# Mutations in a minibinder against a Myroides peroxiredoxin

The target was a thioredoxin-dependent peroxiredoxin from Myroides: MKDIKQELEAISVGMQSQVPTETLNAFGQSIADLQTIEFGKTSEEGMQFSGVAVLSEDGREISVLDLFQGKRMLVSFVRGSWCPFCNVEIGHLLAYYEELKAMNVEVMVISPMNIEAIKQWKVDMGMPFTIAQDKELKLSKSLGIDFELQDFVQPHYEALGIDVKAINDTEKAELVLPAVFLLDENGSITYRYMDVNYGNRLDLKEVIAKLS

The starting design was a minibinder of 93 residues: MTIEEGKEVLRPKAEKIAAAMVKELEEIKRKNGGGFEGKKKYKAAFDILVLQFKFKIFLAYMMMDDDDDPPSEDMPQLIEQVYPDNPELRNML

The predicted pose of the binder on its target:
């Protein structure tokens, strides 16, 4: 199904029934606190996308700009396979992938998760597009879309079995905001989606309309 | 998808998670013994692991590629039915 809003709402409803109220409240406060921070000042539309390298699934360090030279790109930043909203987004990308390819737009997904978790996620979801590790969130930091999880919310992630430091192989529990960048053939940002509320995701129908 | 079909799709994942839970609980018991403090640590770990089991099954359910699934109202029943199918965990409840 291509209706991402309905799928995201189903996740939200399911979390209300399956996750303790105290944990849901902590997640809500975490989002509210982040909304007071200005993100993405170094990755606005019209700017050149960052050349900071990521780690490809085969272990090579590559710049996003070098991977698909001369092609338009859709670059999606996701939190990880542990996030139900990110999995909905990947399914949404899968549904639109052939359309994007037909429009000469290449797709790349970036996550701070360690490379073994990324490889497993690619297999589990049947991803036909590139997925790479943003090691130590270096690319996210250069784009201004990273943050450290607040101390009060970290135990709630742990209670759900989400060990952010271990999954990302970092000393601090750092995450990326869900974000999608469209890059032109020269690596310039022509469109940006970004949201501190990780329960929201870009509807790709909106992006495709802009590209046609 | 019926509840029984959903249960069969989820069963291998549920059994894998349950096996990992039992293994972790056995290690906690081995490290902390059967005294008051050991039993307290075991119970706390059990409650956390049950929560983690339910959350992981919820994620698996939501990622099933079948738009014909009944909405979330069947999900609690499905999760509960998959959970009791692990006899070692049922004996712990």
């Amino acid at each position: 199904m291509k209706d991402i809003k309905q799928e995201l709402e189903a996740i939200s409803v399911g979390m209300q029934s399956q996750v303790p109220t105290e944990t849901l409240n902590a997640f809500g406060q975490s989002i509210a606190d982040l909304q007071t921070i200005e993100f993405g000042k170094t990755s606005e539309e019209g700017m050149q996308f960052s050349g900071v390298a990521v780690l490809s699934e085969d272990g090579r360090e590559i710049s996003v700009l070098d991977l698909f030279q001369g092609k338009r790109m859709l670059v999606s930043f996701v939190r990880g396979s542990w996030c139900p909203f990110c999995n909905v987004e990947i399914g949404h990308l899968l549904a639109y992938y052939e359309e994007l390819k037909a429009m000469n737009v290449e797709v790349m997904v970036i996550s701070p998760m360690n490379i073994e978790a990324i490889k497993q996620w690619k297999v589990d979801m049947g991803m036909p597009f590139t997925i790479a590790q943003d090691k130590e969130l270096k690319l996210s930091k250069s784009l201004g879309i990273d943050f450290e999880l607040q101390d009060f919310v970290q135990p709630h992630y742990e209670a759900l079995g989400i060990d952010v430091k271990a999954i990302n192989d970092t000393e601090k529990a750092e995450l990326v905001l869900p974000a999608v960048f469209l890059l032109d053939e020269n690596g310039s940002i022509t469109y940006r989606y970004m949201d501190v509320n990780y329960g929201n995701r870009l509807d790709l129908k909106e992006v495709i309309a802009k590209l046609s | 998808m019926t509840i029984e079909e959903g249960k069969e799709v989820l069963r291998p994942k549920a059994e894998k998670i349950a096996a990992a839970m039992v293994k972790e609980l056995e290690e906690i018991k081995r490290k902390n013994g059967g005294g008051f403090e050991g039993k307290k640590k075991y119970k706390a770990a059990f409650d956390i692991l049950v929560l983690q089991f339910k959350f992981k099954i919820f994620l698996a359910y939501m990622m099933m590629d079948d738009d014909d699934d009944p909405p979330s109202e069947d999900m609690p029943q499905l999760i509960e039915q998959v959970y009791p199918d692990n006899p070692e965990l049922r004996n712990m409840l």

The site on the target combined a largely helical stretch from E7 to P20, a patch around W82, P84 and N87, and the segment from E158 to I162. In the starting complex, helix 2 of the binder presented L51, Q52, F55, F58, L59, M62 and M63 to this mostly nonpolar surface. From helix 3, M75 and I79 met target G14 and Q18, respectively.

All structures and effects described here were computed rather than measured, and real binding may differ. Each trial was built on and compared with the baseline, the best design up to that point.

## Trial 1: M62V

The mutation M62V, in binder helix 2, was predicted to strengthen binding greatly. Methionine had lain against target A10 and I11, whereas valine kept I11 and met P84. Nearby, binder L59 gained target W82, and binder F55 exchanged target V19 for I162. The shorter, branched side chain may have let the helix settle closer to the P84 patch while remaining nonpolar. This variant became the baseline.

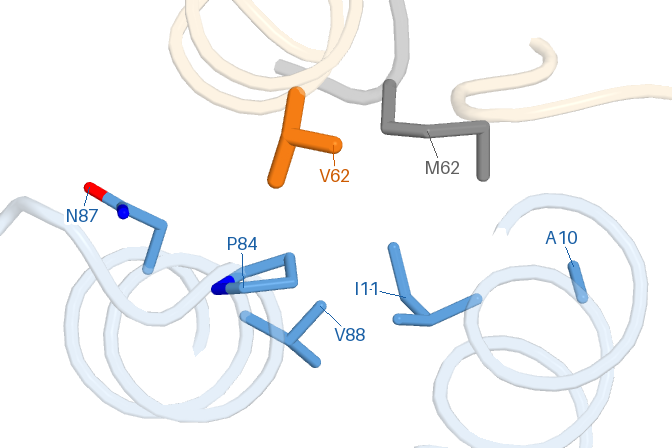
M62V is shown with the old side chain in gray, the new one in orange, and target A10, I11, P84, N87 and V88 in blue. Throughout, dashed lines are the polar contacts of just the one model drawn; the description keeps to bonds found in a majority of the models.

## Trial 2: P70T

Predicted binding was essentially unchanged by P70T, in the loop between binder helices 2 and 3. Threonine, like proline, only grazed target K2, suggesting that the rigid ring mattered little to the interface. The baseline kept P70.

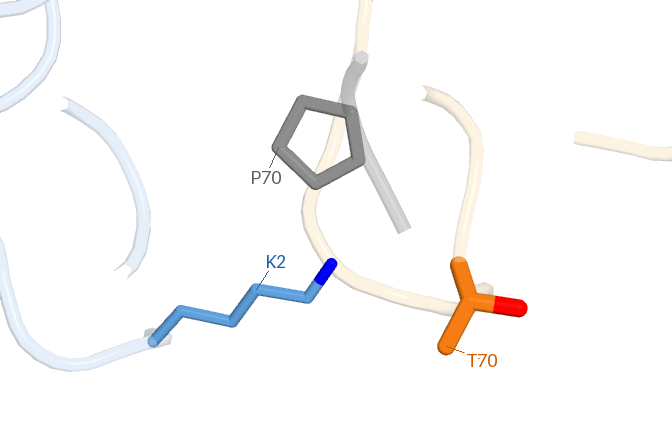
P70T is shown near target K2, with the old binder laid onto the new pose.

## Trial 3: F58W

F58W, in binder helix 2, brought a large predicted loss. Phenylalanine had nestled among target I11, G14, M15 and P84, but the tryptophan variant could not be placed reliably on the target. Because glycine lacks a side chain, G14 probably leaves a hollow that suits a phenyl ring better than the bulkier indole. F58 was retained.

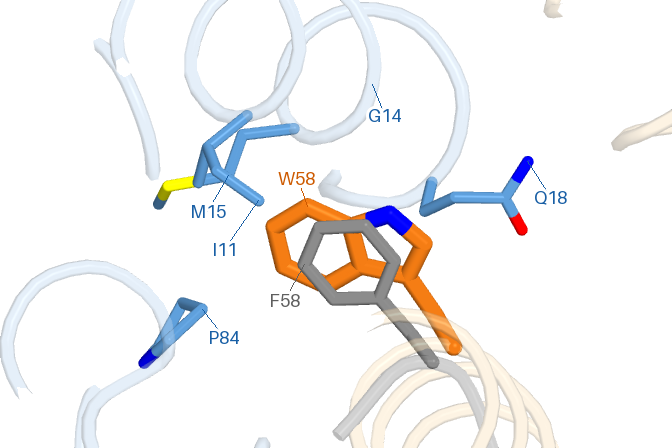
F58W is shown with target I11, G14, M15, Q18 and P84.

## Trial 4: F55A

With F55A, a turn earlier in the same helix, the design was predicted to bind far more weakly. The ring had touched target M15, L160 and I162, and without it no dependable binding arrangement emerged. Alanine's methyl group was presumably too small to bridge these nonpolar residues. The mutation was dropped.

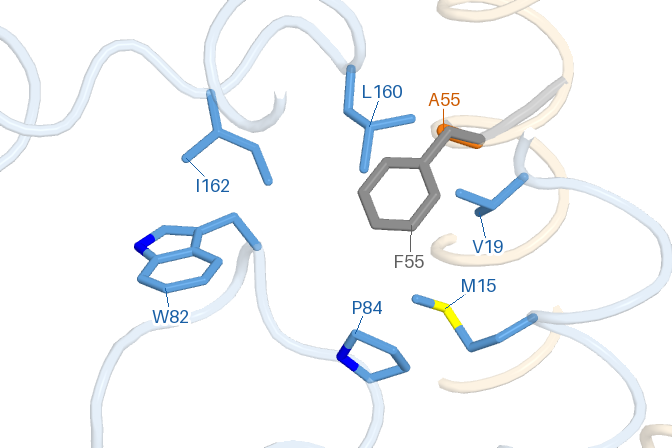
The F55A variant is laid onto the earlier pose beside target M15, V19, L160 and I162.

## Trial 5: F55W

F55W left predicted binding about where it had been. Tryptophan preserved the contacts with target M15, L160 and I162 and added V19 and P84. Binder position 55 thus appeared to have room for a larger aromatic group, unlike position 58, although the broader contact brought no evident advantage. The baseline kept phenylalanine.

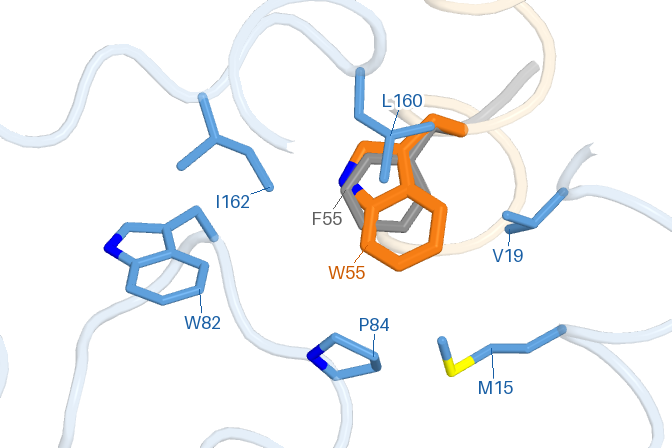
F55W is shown among target M15, V19, W82, P84, L160 and I162.

## Trial 6: D69W

The modelled interface deteriorated with D69W, in the binder loop. Aspartate had brushed target K2, while tryptophan made only glancing contact with A10 and I11. Binder K13 gained a salt bridge to target D124, but binder Q52 lost its hydrogen bond to the target A159 backbone, and binder I79 parted from target Q18. The large ring may have shifted the binder without finding a snug place itself. It was not carried forward.

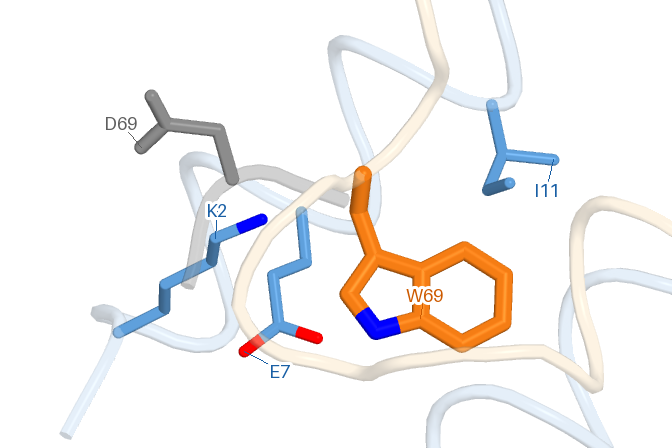
D69W is shown near target K2, E7 and I11, with the old binder laid onto the new pose.

## Trial 7: P70Y

The loop mutation P70Y made no appreciable difference to predicted binding. Tyrosine rested against target A10, where proline had merely skimmed K2. A contact at the rim of the site apparently added little, and the baseline stood.

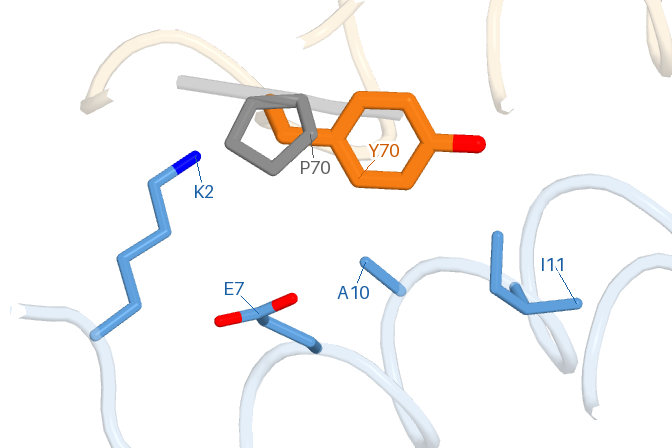
P70Y is shown with target K2, E7, A10 and I11.

## Trial 8: Q52N and D69T

Together, Q52N in binder helix 2 and D69T in the loop were predicted to impair binding. Glutamine had hydrogen-bonded to the backbone of target E158 and A159 while lying along A159, L160 and G161. Asparagine, shorter by a methylene group, bonded only to the G161 backbone. Threonine gave up the faint contact with target K2, and binder D66 came close to the similarly charged target E7. Both reduced reach and repulsion could have contributed, but the mutations were not tested separately. Neither was kept.

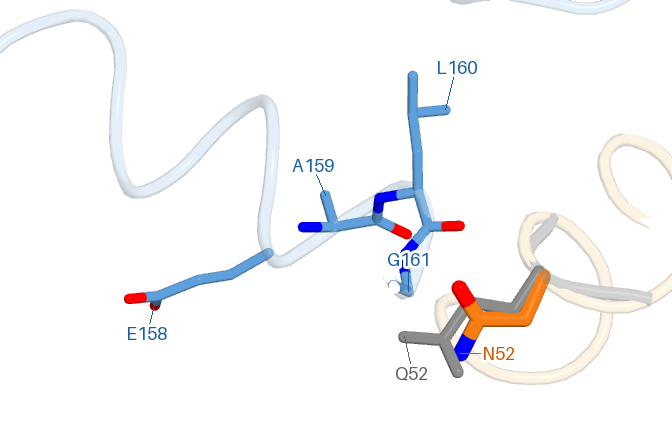
Q52N is shown beside target E158, A159, L160 and G161.

## Trial 9: L59Y

A large predicted loss followed L59Y, in binder helix 2. Leucine had fitted against target W82 and P84, whereas the tyrosine variant had no credible position on the target. The longer, hydroxyl-bearing ring was probably hard to accommodate against this patch. L59 stayed in the baseline.

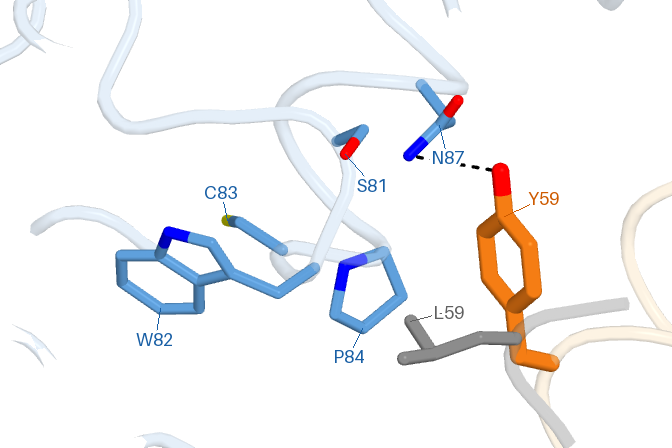
L59Y is shown with target S81, W82, C83, P84 and N87.

## Trial 10: F55A and M63D

Combining F55A and M63D in binder helix 2 was predicted to weaken binding severely. F55 had contacted target M15, L160 and I162, and M63 had reached target S81, N87 and M125. With both replaced, the binder's placement became uncertain. Burying an aspartate can be costly, but F55A alone had already caused a large loss, so the effect of M63D remained unknown. The pair was discarded.

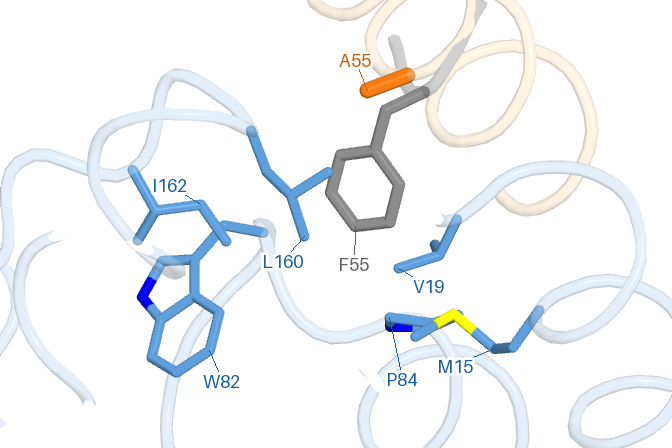
F55A is shown near target M15, L160 and I162, with the variant laid onto the earlier pose.

## Trial 11: F58N and D69I

The binder carrying F58N in helix 2 and D69I in the loop was predicted to bind much more weakly. No trustworthy complex was obtained, so new contacts could not be assigned. Removing the ring from target I11, G14, M15 and P84 seemed a likelier cause than altering the marginal contact of binder D69 with target K2, though neither mutation was isolated. The baseline was unchanged.

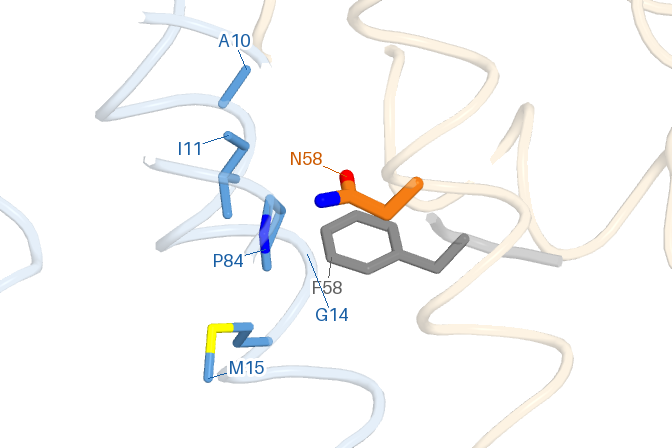
F58N is shown with target A10, I11, G14, M15 and P84.

## Trial 12: F55A and F58R

The modelled interface deteriorated sharply when F55A was paired with F58R. These neighbouring rings of binder helix 2 had covered a surface running from target I11 through M15 to L160 and I162, and the variant found no convincing fit. A methyl group and a charged side chain were plausibly poor substitutes, although F55A alone could have accounted for the result. Both phenylalanines were retained.

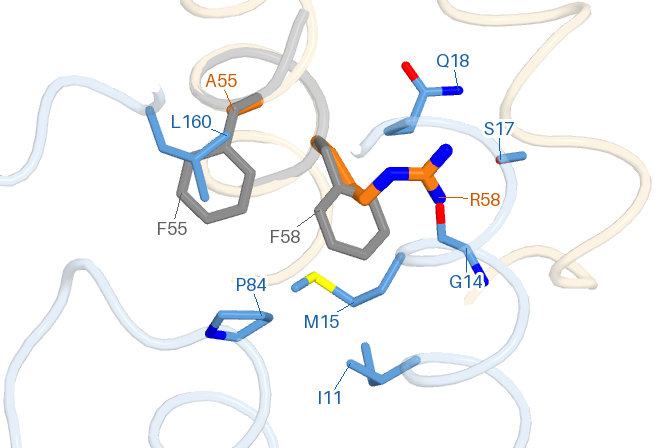
F58R and F55A are laid onto the earlier pose beside target I11, G14, M15, Q18, P84 and L160.

## Trial 13: A19E and Q52A

A19E in binder helix 1, made with Q52A in helix 2, was predicted to impair binding greatly. Binder A19 had made no consistent contact, whereas Q52 had bonded to the backbone of target E158 and A159. The variant could not be positioned with confidence. Alanine cannot supply those hydrogen bonds, which offered one explanation, but the new glutamate might also have disturbed the binder's fold. Neither mutation was adopted.

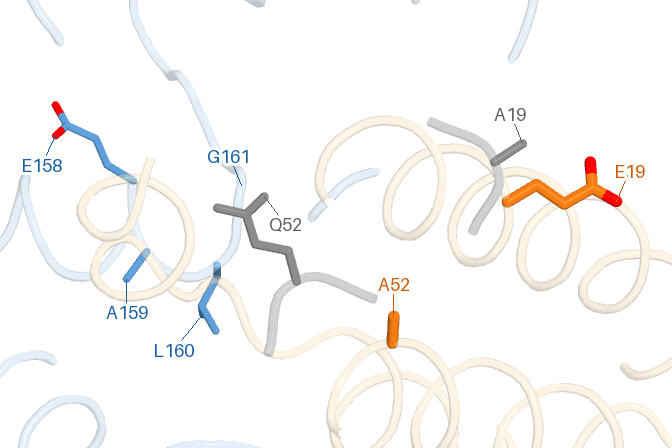
The Q52A and A19E variant is laid onto the earlier pose, with target E158, A159, L160 and G161 drawn.

## Trial 14: P76N

With P76N, in binder helix 3, predicted binding held roughly level. Proline had lightly touched target S17 and Q18, and asparagine hydrogen-bonded to both, while binder F55 picked up target V19. Exposed polar groups already bond to water, which may explain why the new bonds yielded no net benefit. The baseline kept P76.

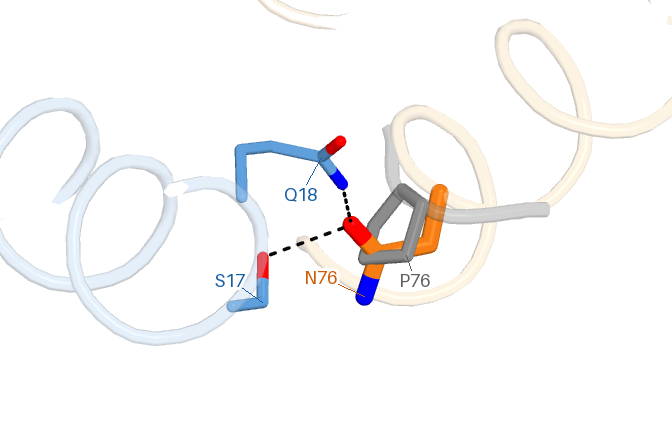
P76N is shown beside target S17 and Q18.

## Trial 15: I48K and D66P

I48K in binder helix 2 and D66P in the loop together gave a predicted gain. Isoleucine had just reached target A159, and lysine made similarly light contact with E158 and A159. Neither residue at position 66 engaged the target consistently. Elsewhere, binder F55 gained target V19, and binder F58 gained target Q18.

The contacts at the mutated positions did little to explain the result. Lysine may have complemented the charge of target E158, while proline may have stiffened the loop or removed a repulsion from target E7. Neither could be credited alone, and both joined M62V in the baseline.

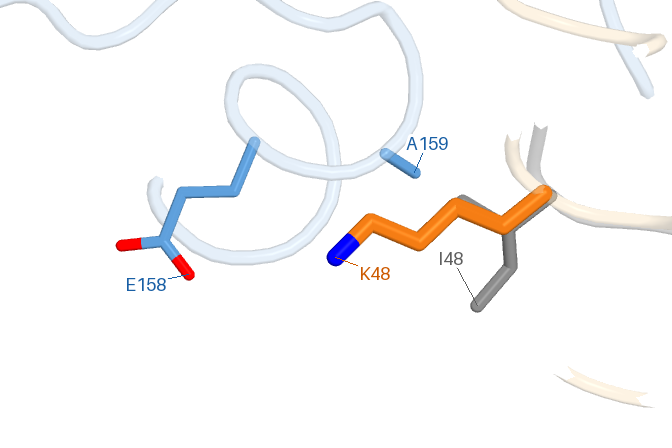
I48K is shown near target E158 and A159.

## Trial 16: D69R

With D69R in the loop, the design was predicted to bind more tightly. In the current baseline, binder D69 had formed a salt bridge with target K2. Arginine paired with target E7 instead, and binder P66 came to rest against target M1. The long, positive side chain may have found a steadier partner in the helical E7 than aspartate had near the chain terminus. D69R entered the baseline.

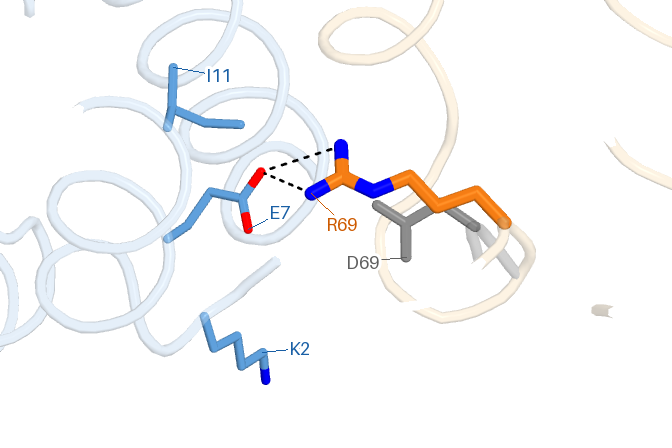
D69R is shown with target K2, E7 and I11.

## Trial 17: F58R

On its own, F58R in binder helix 2 was predicted to weaken binding greatly. Arginine still lay against target G14 and M15 and hydrogen-bonded to Q18 and the G14 backbone, but it lost the ring's contacts with I11 and P84. Binder Q52 also lost its bond to target E158, and binder P66 left target E7. Binder F55 traded target V19 for M15, while binder V62 gained target N87 and V88. The new interactions apparently could not replace a well-fitted nonpolar ring, and F58 was retained.

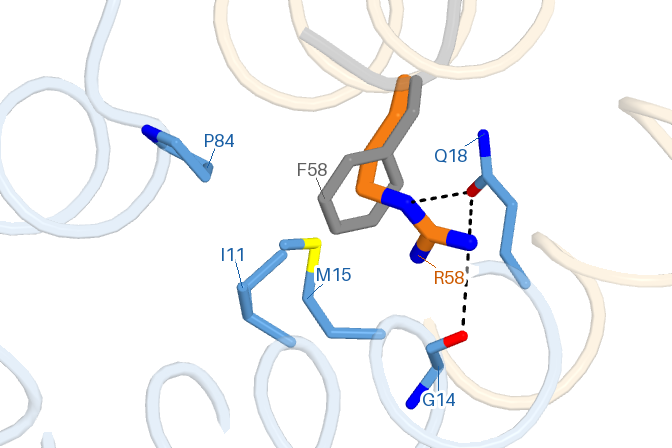
F58R is shown among target I11, G14, M15, Q18 and P84.

## The design with I48K, M62V, D66P and D69R

The best design overall came from trial 16 and was predicted, in a confidently modelled complex, to bind far more tightly than the start.

Its sequence was: MTIEEGKEVLRPKAEKIAAAMVKELEEIKRKNGGGFEGKKKYKAAFDKLVLQFKFKIFLAYVMMDPDDRPPSEDMPQLIEQVYPDNPELRNML

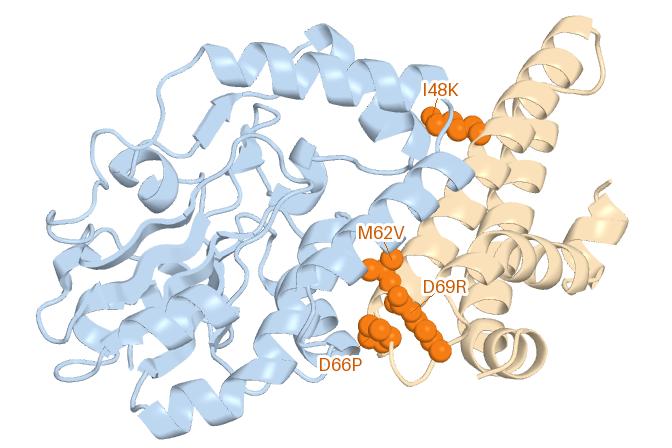
The whole final complex is shown with the target in pale blue, the binder in pale orange, and the side chains that differ from the start as orange spheres.

## What this target wants from a binder

The predictions favored a closely fitted nonpolar face on binder helix 2. Position 58 called for phenylalanine over target G14, and position 55 for a large side chain, either phenylalanine or tryptophan, against target L160 and I162. Leucine at 59 and a compact valine at 62 suited the surface around target P84. Binder L51, M63, M75 and I79 also contacted the target, but their requirements were not isolated.

Around this core, the favored designs kept glutamine at 52 to reach the target backbone and placed arginine at 69 opposite target E7. Lysine at 48 and proline at 66 were favored as a pair. The predictions argued against alanine at 55, tryptophan or arginine at 58, tyrosine at 59 and tryptophan at 69. Extra contacts from positions 70 and 76 made little difference, so the modelled priority was to fit the nonpolar core and then match the charges at its edge.